The site on this thioredoxin domain-containing protein, from Bacteria candidate phyla, posed a problem of mixed chemistry. A tryptophan, a proline and several histidines lay among charged side chains and glycine-rich loop backbone, so a binder had to cover nonpolar surface while accommodating the polar groups around it. Every structure and binding effect described here was computed, and none was measured.

Target sequence, possibly one domain of the full protein: MLLFFYGEECPHCHRMMPLLDRLEAEHSVKFQRLETWHNAENARKLKEYDPGGEKCGGVPFFFNINTQAFVCGEVAYEDLLPLIGDAEEADA

Starting design, a 73-residue minibinder: SLSDEELFKRFLKNLKKIVKNMKEVFKEEGEDDVEEIAKYLLKQFRDYVEDNPEEIEEAIRDVLENGDDDEDG

The binder faced the site with its first two helices. Each step made one swap in the working design, the best sequence up to that point, and was compared with it.

## Step 1: F11M

F11M, in helix 1, left predicted binding about the same and was not kept. Binder F11 had rested against target E9 and W37, whereas methionine reached only E9. Binder N21 also lost its hydrogen bond to the backbone of target T36. A flexible nonpolar side chain apparently filled the position adequately without the ring's contact with the tryptophan.

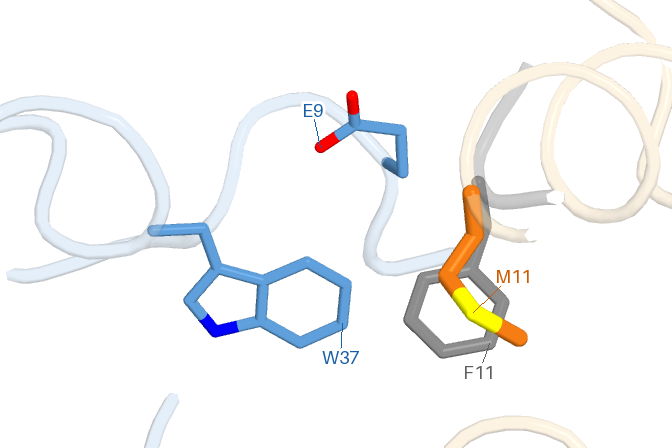
F11M beside target E9 and W37, with the old side chain in gray, the new one in orange and target residues in blue. In every panel, a dashed line is a polar contact in that particular model; the discussion ignores those that don't recur across predictions.

## Step 2: K43N

The calculation was indifferent to K43N in helix 2, and lysine stayed. Binder K43 had only grazed target C56 and G57, and the shorter, neutral asparagine made no lasting contact. There was probably little to lose at this stage.

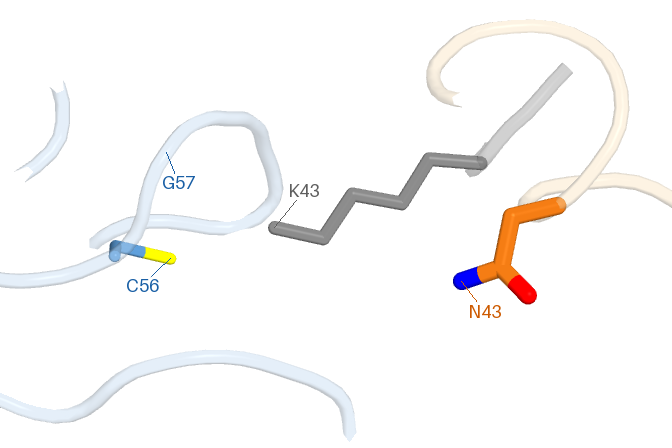
K43N with target C56 and G57.

## Step 3: N21F

N21F, in helix 1, was predicted to impair binding and was dropped. Binder N21 had formed hydrogen bonds to the backbone of target T36, W37 and A40. Phenylalanine still lay against target W37, H38 and A40, but its ring could form none of those bonds. Exposed backbone here seemed to need a polar partner more than added nonpolar bulk.

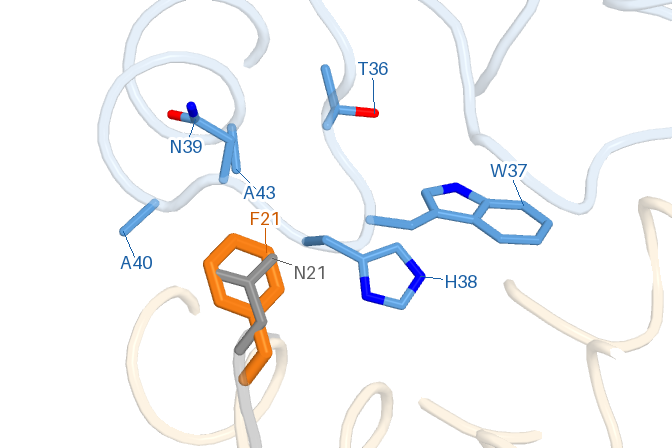
N21F with target residues T36 through A40, and A43.

## Step 4: N14L

N14L was strongly disfavored by the calculation and was set aside. In helix 1, binder N14 had hydrogen-bonded to target E9 and leaned on H38. With leucine, the binder could not be placed reliably on the target, so no new contacts could be read. Leucine is close to asparagine in size but cannot donate a side-chain hydrogen bond, which suggested that the bond to the glutamate helped fix the pose.

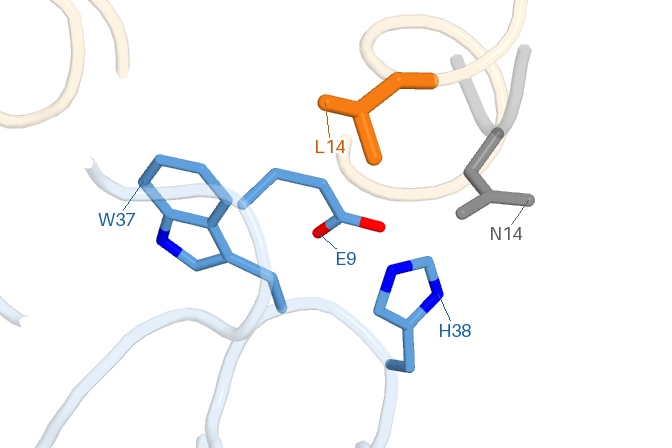
N14L with target E9, W37 and H38.

## Step 5: N52H

N52H, in a binder loop, was superior by the score and became the working design. Neither asparagine nor histidine held a contact with the target, but the interface shifted elsewhere. Binder Y48 gained a hydrogen bond to the backbone of target E9 and a contact with P11, while binder Q44 moved from target W37 to G58. Binder Y40 left target G58, and binder N21 lost its bond to target T36. The benefit was presumably indirect, perhaps through the seating of helix 2.

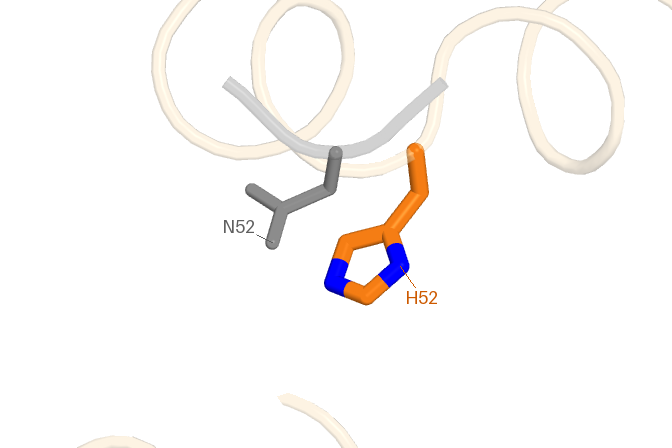
N52H, with the old binder superimposed on the new pose and no target residue near enough to show.

## Step 6: F11D

With F11D, the binder was predicted to bind much more weakly, and phenylalanine was retained. Aspartate kept neither of the ring's contacts with target E9 and W37. Along helix 1, binder L7 lost target E9 and P11, and binder D4 lost its salt bridge to target R15. New helix 2 contacts, including bonds to the backbone of target V59 and H12, did not compensate. A carboxylate beside the target's glutamate probably added repulsion to the loss of nonpolar cover.

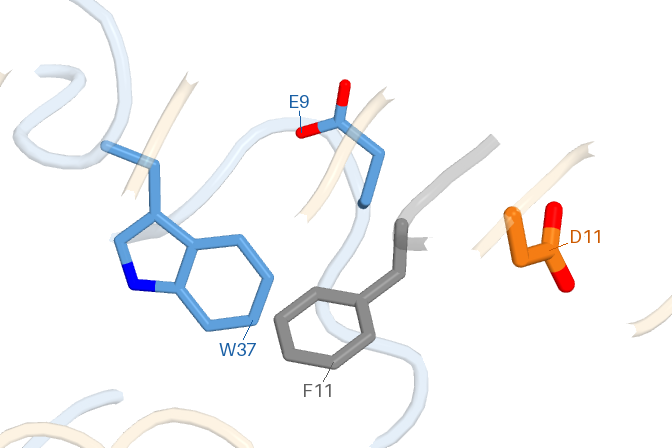
F11D with target E9 and W37.

## Step 7: F11E

F11E was far inferior by the score and was discarded. Glutamate also failed to engage the target, and the same contacts of binder D4 and L7 disappeared, so the longer acid offered no rescue. Since methionine had been tolerated, this position appeared to need nonpolar character, though not necessarily a ring.

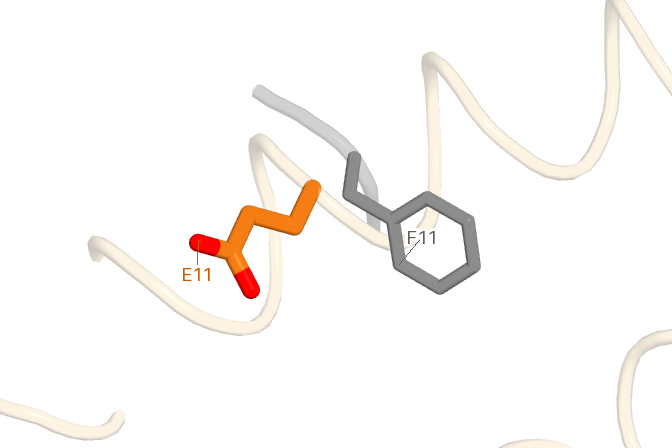
F11E, with the old binder superimposed on the new pose and no target residue within drawing range.

## Step 8: I18L

I18L, in helix 1, was predicted to impair binding severely and was not carried forward. Leucine touched target W37 and H38 just as isoleucine had, so the local contacts did not explain the size of the effect. Helix 2 rearranged, however: binder Y40, L41 and Q44 found other contacts, while binder D47 and Y48 lost their hydrogen bonds to target H12 and the E9 backbone. Isoleucine's branching close to the backbone may have set the fit around the tryptophan.

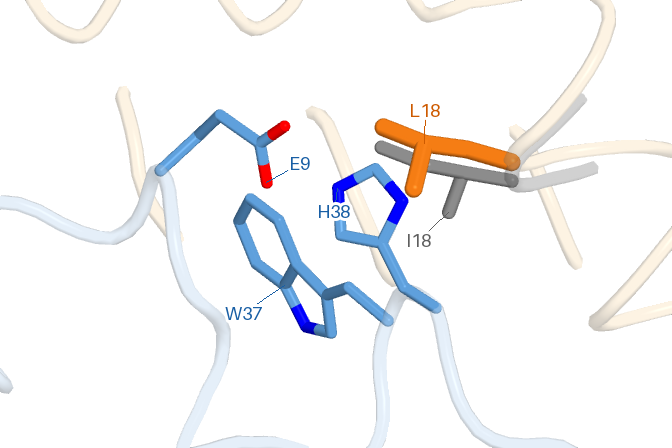
I18L with target E9, W37 and H38.

## Step 9: E29K

The calculation disfavored E29K in helix 1, and glutamate remained. Binder E29 had formed a salt bridge with target K47, whereas lysine had no persistent partner. The bonds from binder D47 and Y48 were again lost. Replacing an attractive charge pair with like charges was the likely cause.

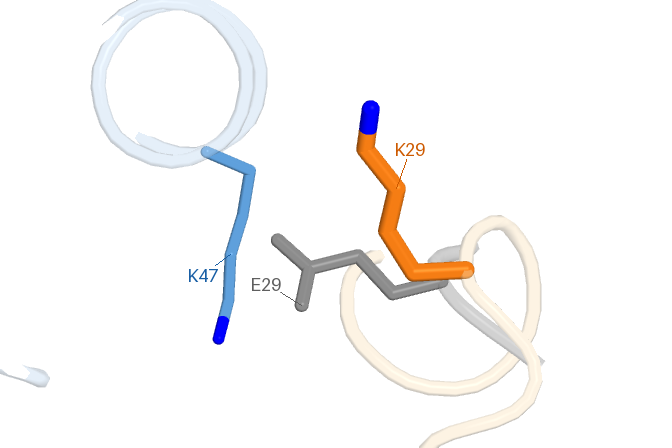
E29K with target K47, the old binder superimposed on the new pose.

## Step 10: Y40H

Y40H, in helix 2, was inferior by the score and was dropped. In the working design, binder Y40 had lain against target K47; histidine instead hydrogen-bonded to the backbone of target G57. Binder V25 exchanged its nonpolar contact with target K47 for a backbone hydrogen bond, and binder E28 lost its salt bridge to target R44. The larger ring may have been better at covering the lysine's hydrocarbon stem.

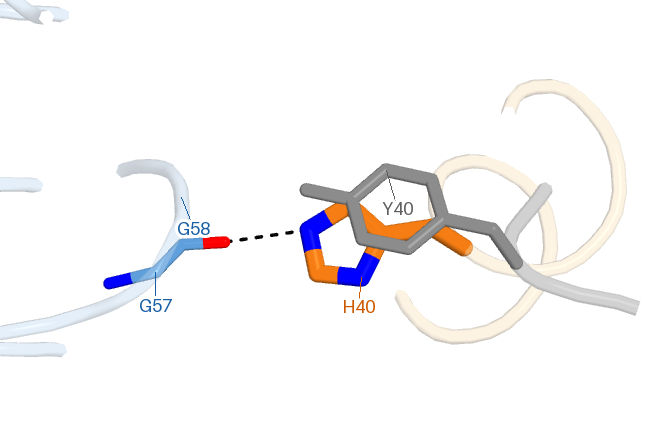
Y40H with target G57 and G58, the old binder superimposed on the new pose.

## Step 11: K17E

The K17E variant was predicted to bind more weakly and was not adopted. In helix 1, binder K17 had only brushed target H38, and glutamate formed a hydrogen bond to it. Binder Q44 gained contacts too, but binder E28 lost its salt bridge, and binder D47 and Y48 lost their hydrogen bonds. The local gain was apparently outweighed by changes elsewhere.

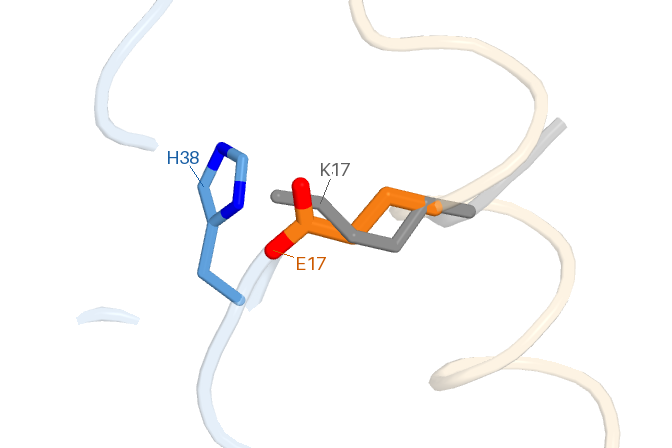
K17E with target H38.

## Step 12: D47Y

D47Y, in helix 2, was predicted to improve binding and joined N52H in the working design. Binder D47 had touched and hydrogen-bonded to target H12. Tyrosine gave up the bond but kept the contact, and binder K43 gained a hydrogen bond to the backbone of target G53. A broad ring against the histidine may have helped, though its contribution could not be separated from that of the new bond.

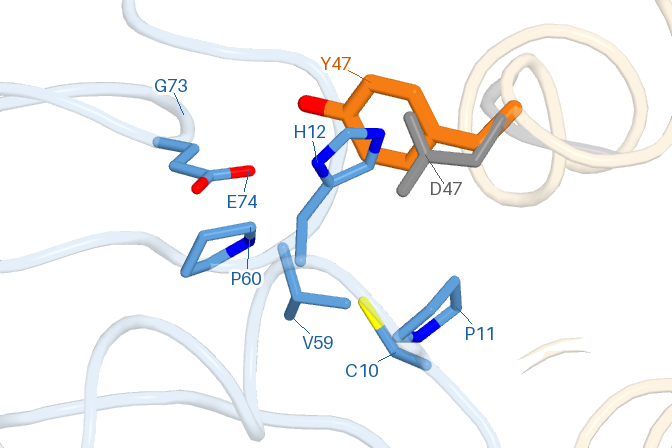
D47Y with target P11, H12, V59 and nearby residues.

## Step 13: E24K

E24K, in helix 1, was neutral by the score, so glutamate stayed. Neither side chain engaged the target, although binder R46 picked up a hydrogen bond to the backbone of target G57. Unlike at binder position 29, this charge reversal broke no salt bridge with the target, which probably explained the tolerance.

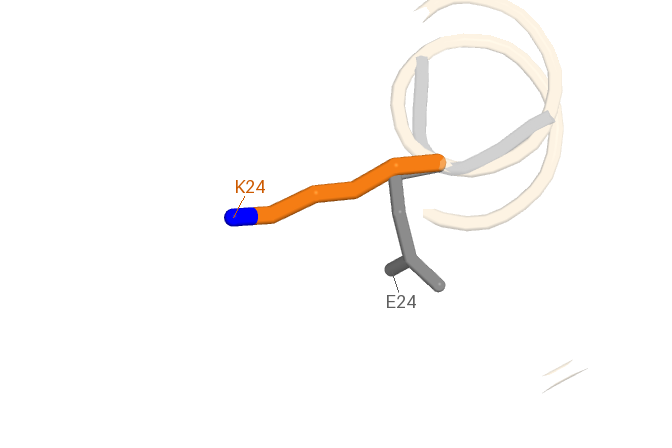
E24K, with no target residue close enough to appear.

## Step 14: D69E

Predicted binding was essentially unchanged by D69E, which was not kept. The residue sat in a loop near the binder's C-terminus and held no target contact in either form. Lengthening an acid there had no evident effect on the interface.

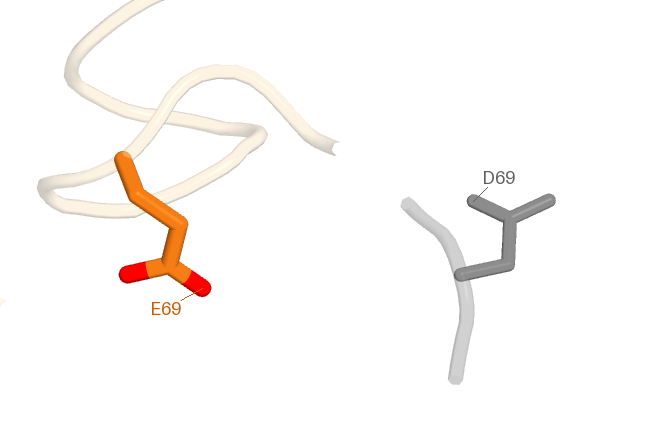
D69E, with the old binder superimposed on the new pose and no target residue nearby.

## Step 15: F45I

F45I, in helix 2, was disfavored by the calculation, and phenylalanine remained. Both side chains touched target W37. Binder N21 gained contacts, but binder M22 lost target A43 and binder K43 lost its bond to target G53. The smaller, branched isoleucine probably filled the space beside the tryptophan less well than a flat ring.

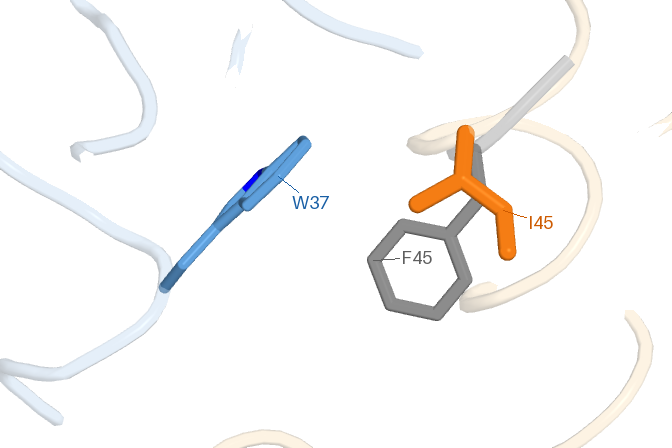
F45I with target W37.

## Step 16: Q44N

Q44N, in helix 2, scored about level with the working design and was left out. Asparagine preserved binder Q44's main-chain hydrogen bond with target G57 and its contact with G58. It exchanged a bond to the backbone of target V59 for one to W37, and binder V25 and R46 gained contacts. Either amide seemed able to find a partner here.

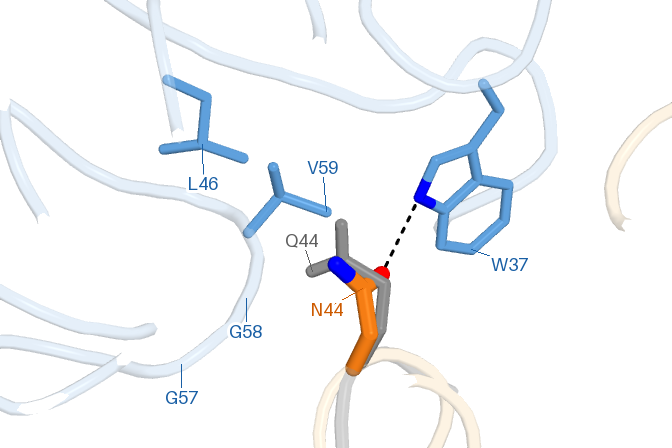
Q44N with target W37, L46, G57, G58 and V59.

## Step 17: M22F

The calculation favored M22F in helix 1, and it entered the working design. Phenylalanine touched target W37 and A43, as methionine had. Binder N21 regained its bond to the backbone of target T36 and its contact with H38, while binder Q44 gained a hydrogen bond to target W37. The larger, more rigid side chain plausibly fitted this nonpolar patch better and steadied the polar contacts around it.

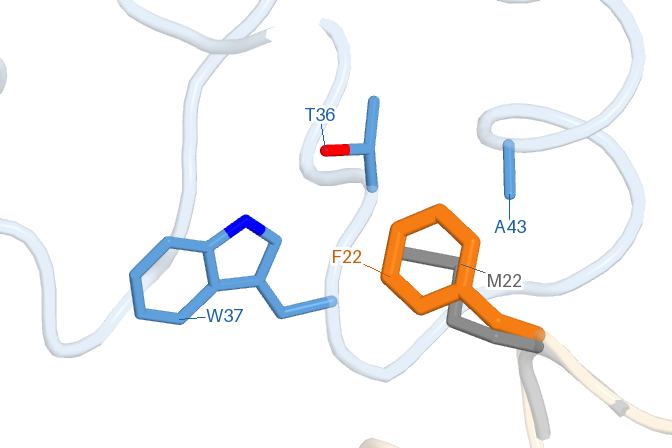
M22F with target T36, W37 and A43.

## Step 18: Y47D

Y47D made little difference to predicted binding, and tyrosine was retained. Binder Y47 had covered target P11 and H12, whereas aspartate touched only H12. This reversal of step 12 cost little once F22 was present, so tyrosine's earlier advantage was uncertain or depended on the surrounding sequence.

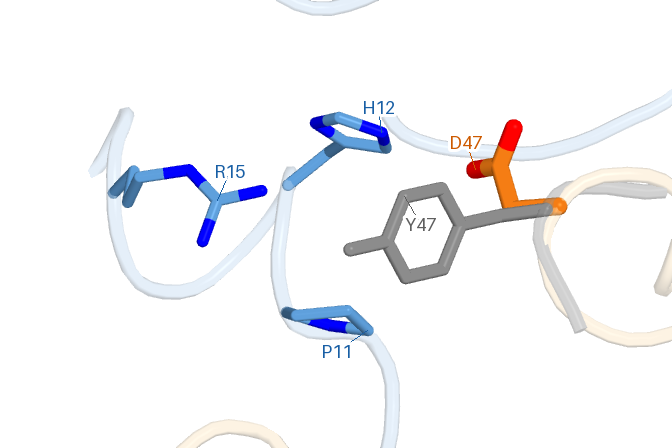
Y47D with target P11, H12 and R15.

## The final design

The best design overall carried N52H, D47Y and M22F. It was far superior to the starting design by the score, and its interface was predicted with confidence.

Final sequence: SLSDEELFKRFLKNLKKIVKNFKEVFKEEGEDDVEEIAKYLLKQFRYYVEDHPEEIEEAIRDVLENGDDDEDG

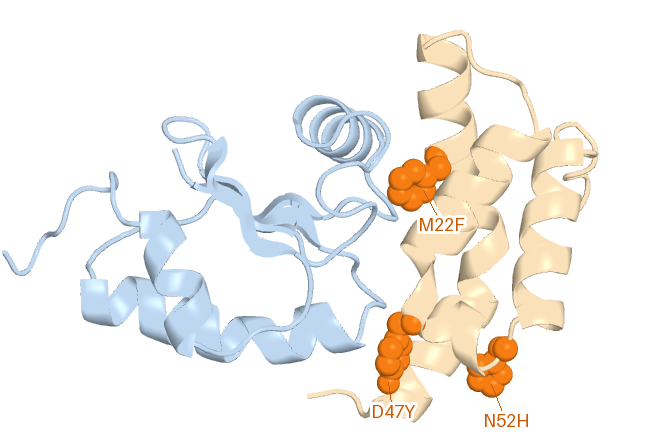
The final complex, with the target in pale blue, the binder in pale orange and the side chains changed from the start as orange spheres.

## What the predictions favored

The predictions favored a closely fitted nonpolar surround for target W37, supplied by binder F11, I18, F22 and F45, with Y48 also contributing. Position 11 accepted phenylalanine or methionine, position 18 preferred isoleucine to leucine, and positions 22 and 45 did best with phenylalanine.

Around this core, the calculation favored polar partners: binder N14 for target E9, binder N21 for the backbone of target T36, W37 and A40, and either amide at binder position 44. Target K47 was best served by an acid at binder position 29 and tyrosine at 40. Binder D4 and L7 lay by target R15 and P11 but were never varied. Histidine at binder position 52 helped without a direct contact, while the preference for tyrosine at 47 was less secure.

The predictions argued against acids at binder positions 11 and 17, lysine at 29, and nonpolar replacements for N14 or N21. They also warned against judging a swap by its own contacts, since keeping the same neighbors or adding a hydrogen bond could still weaken predicted binding.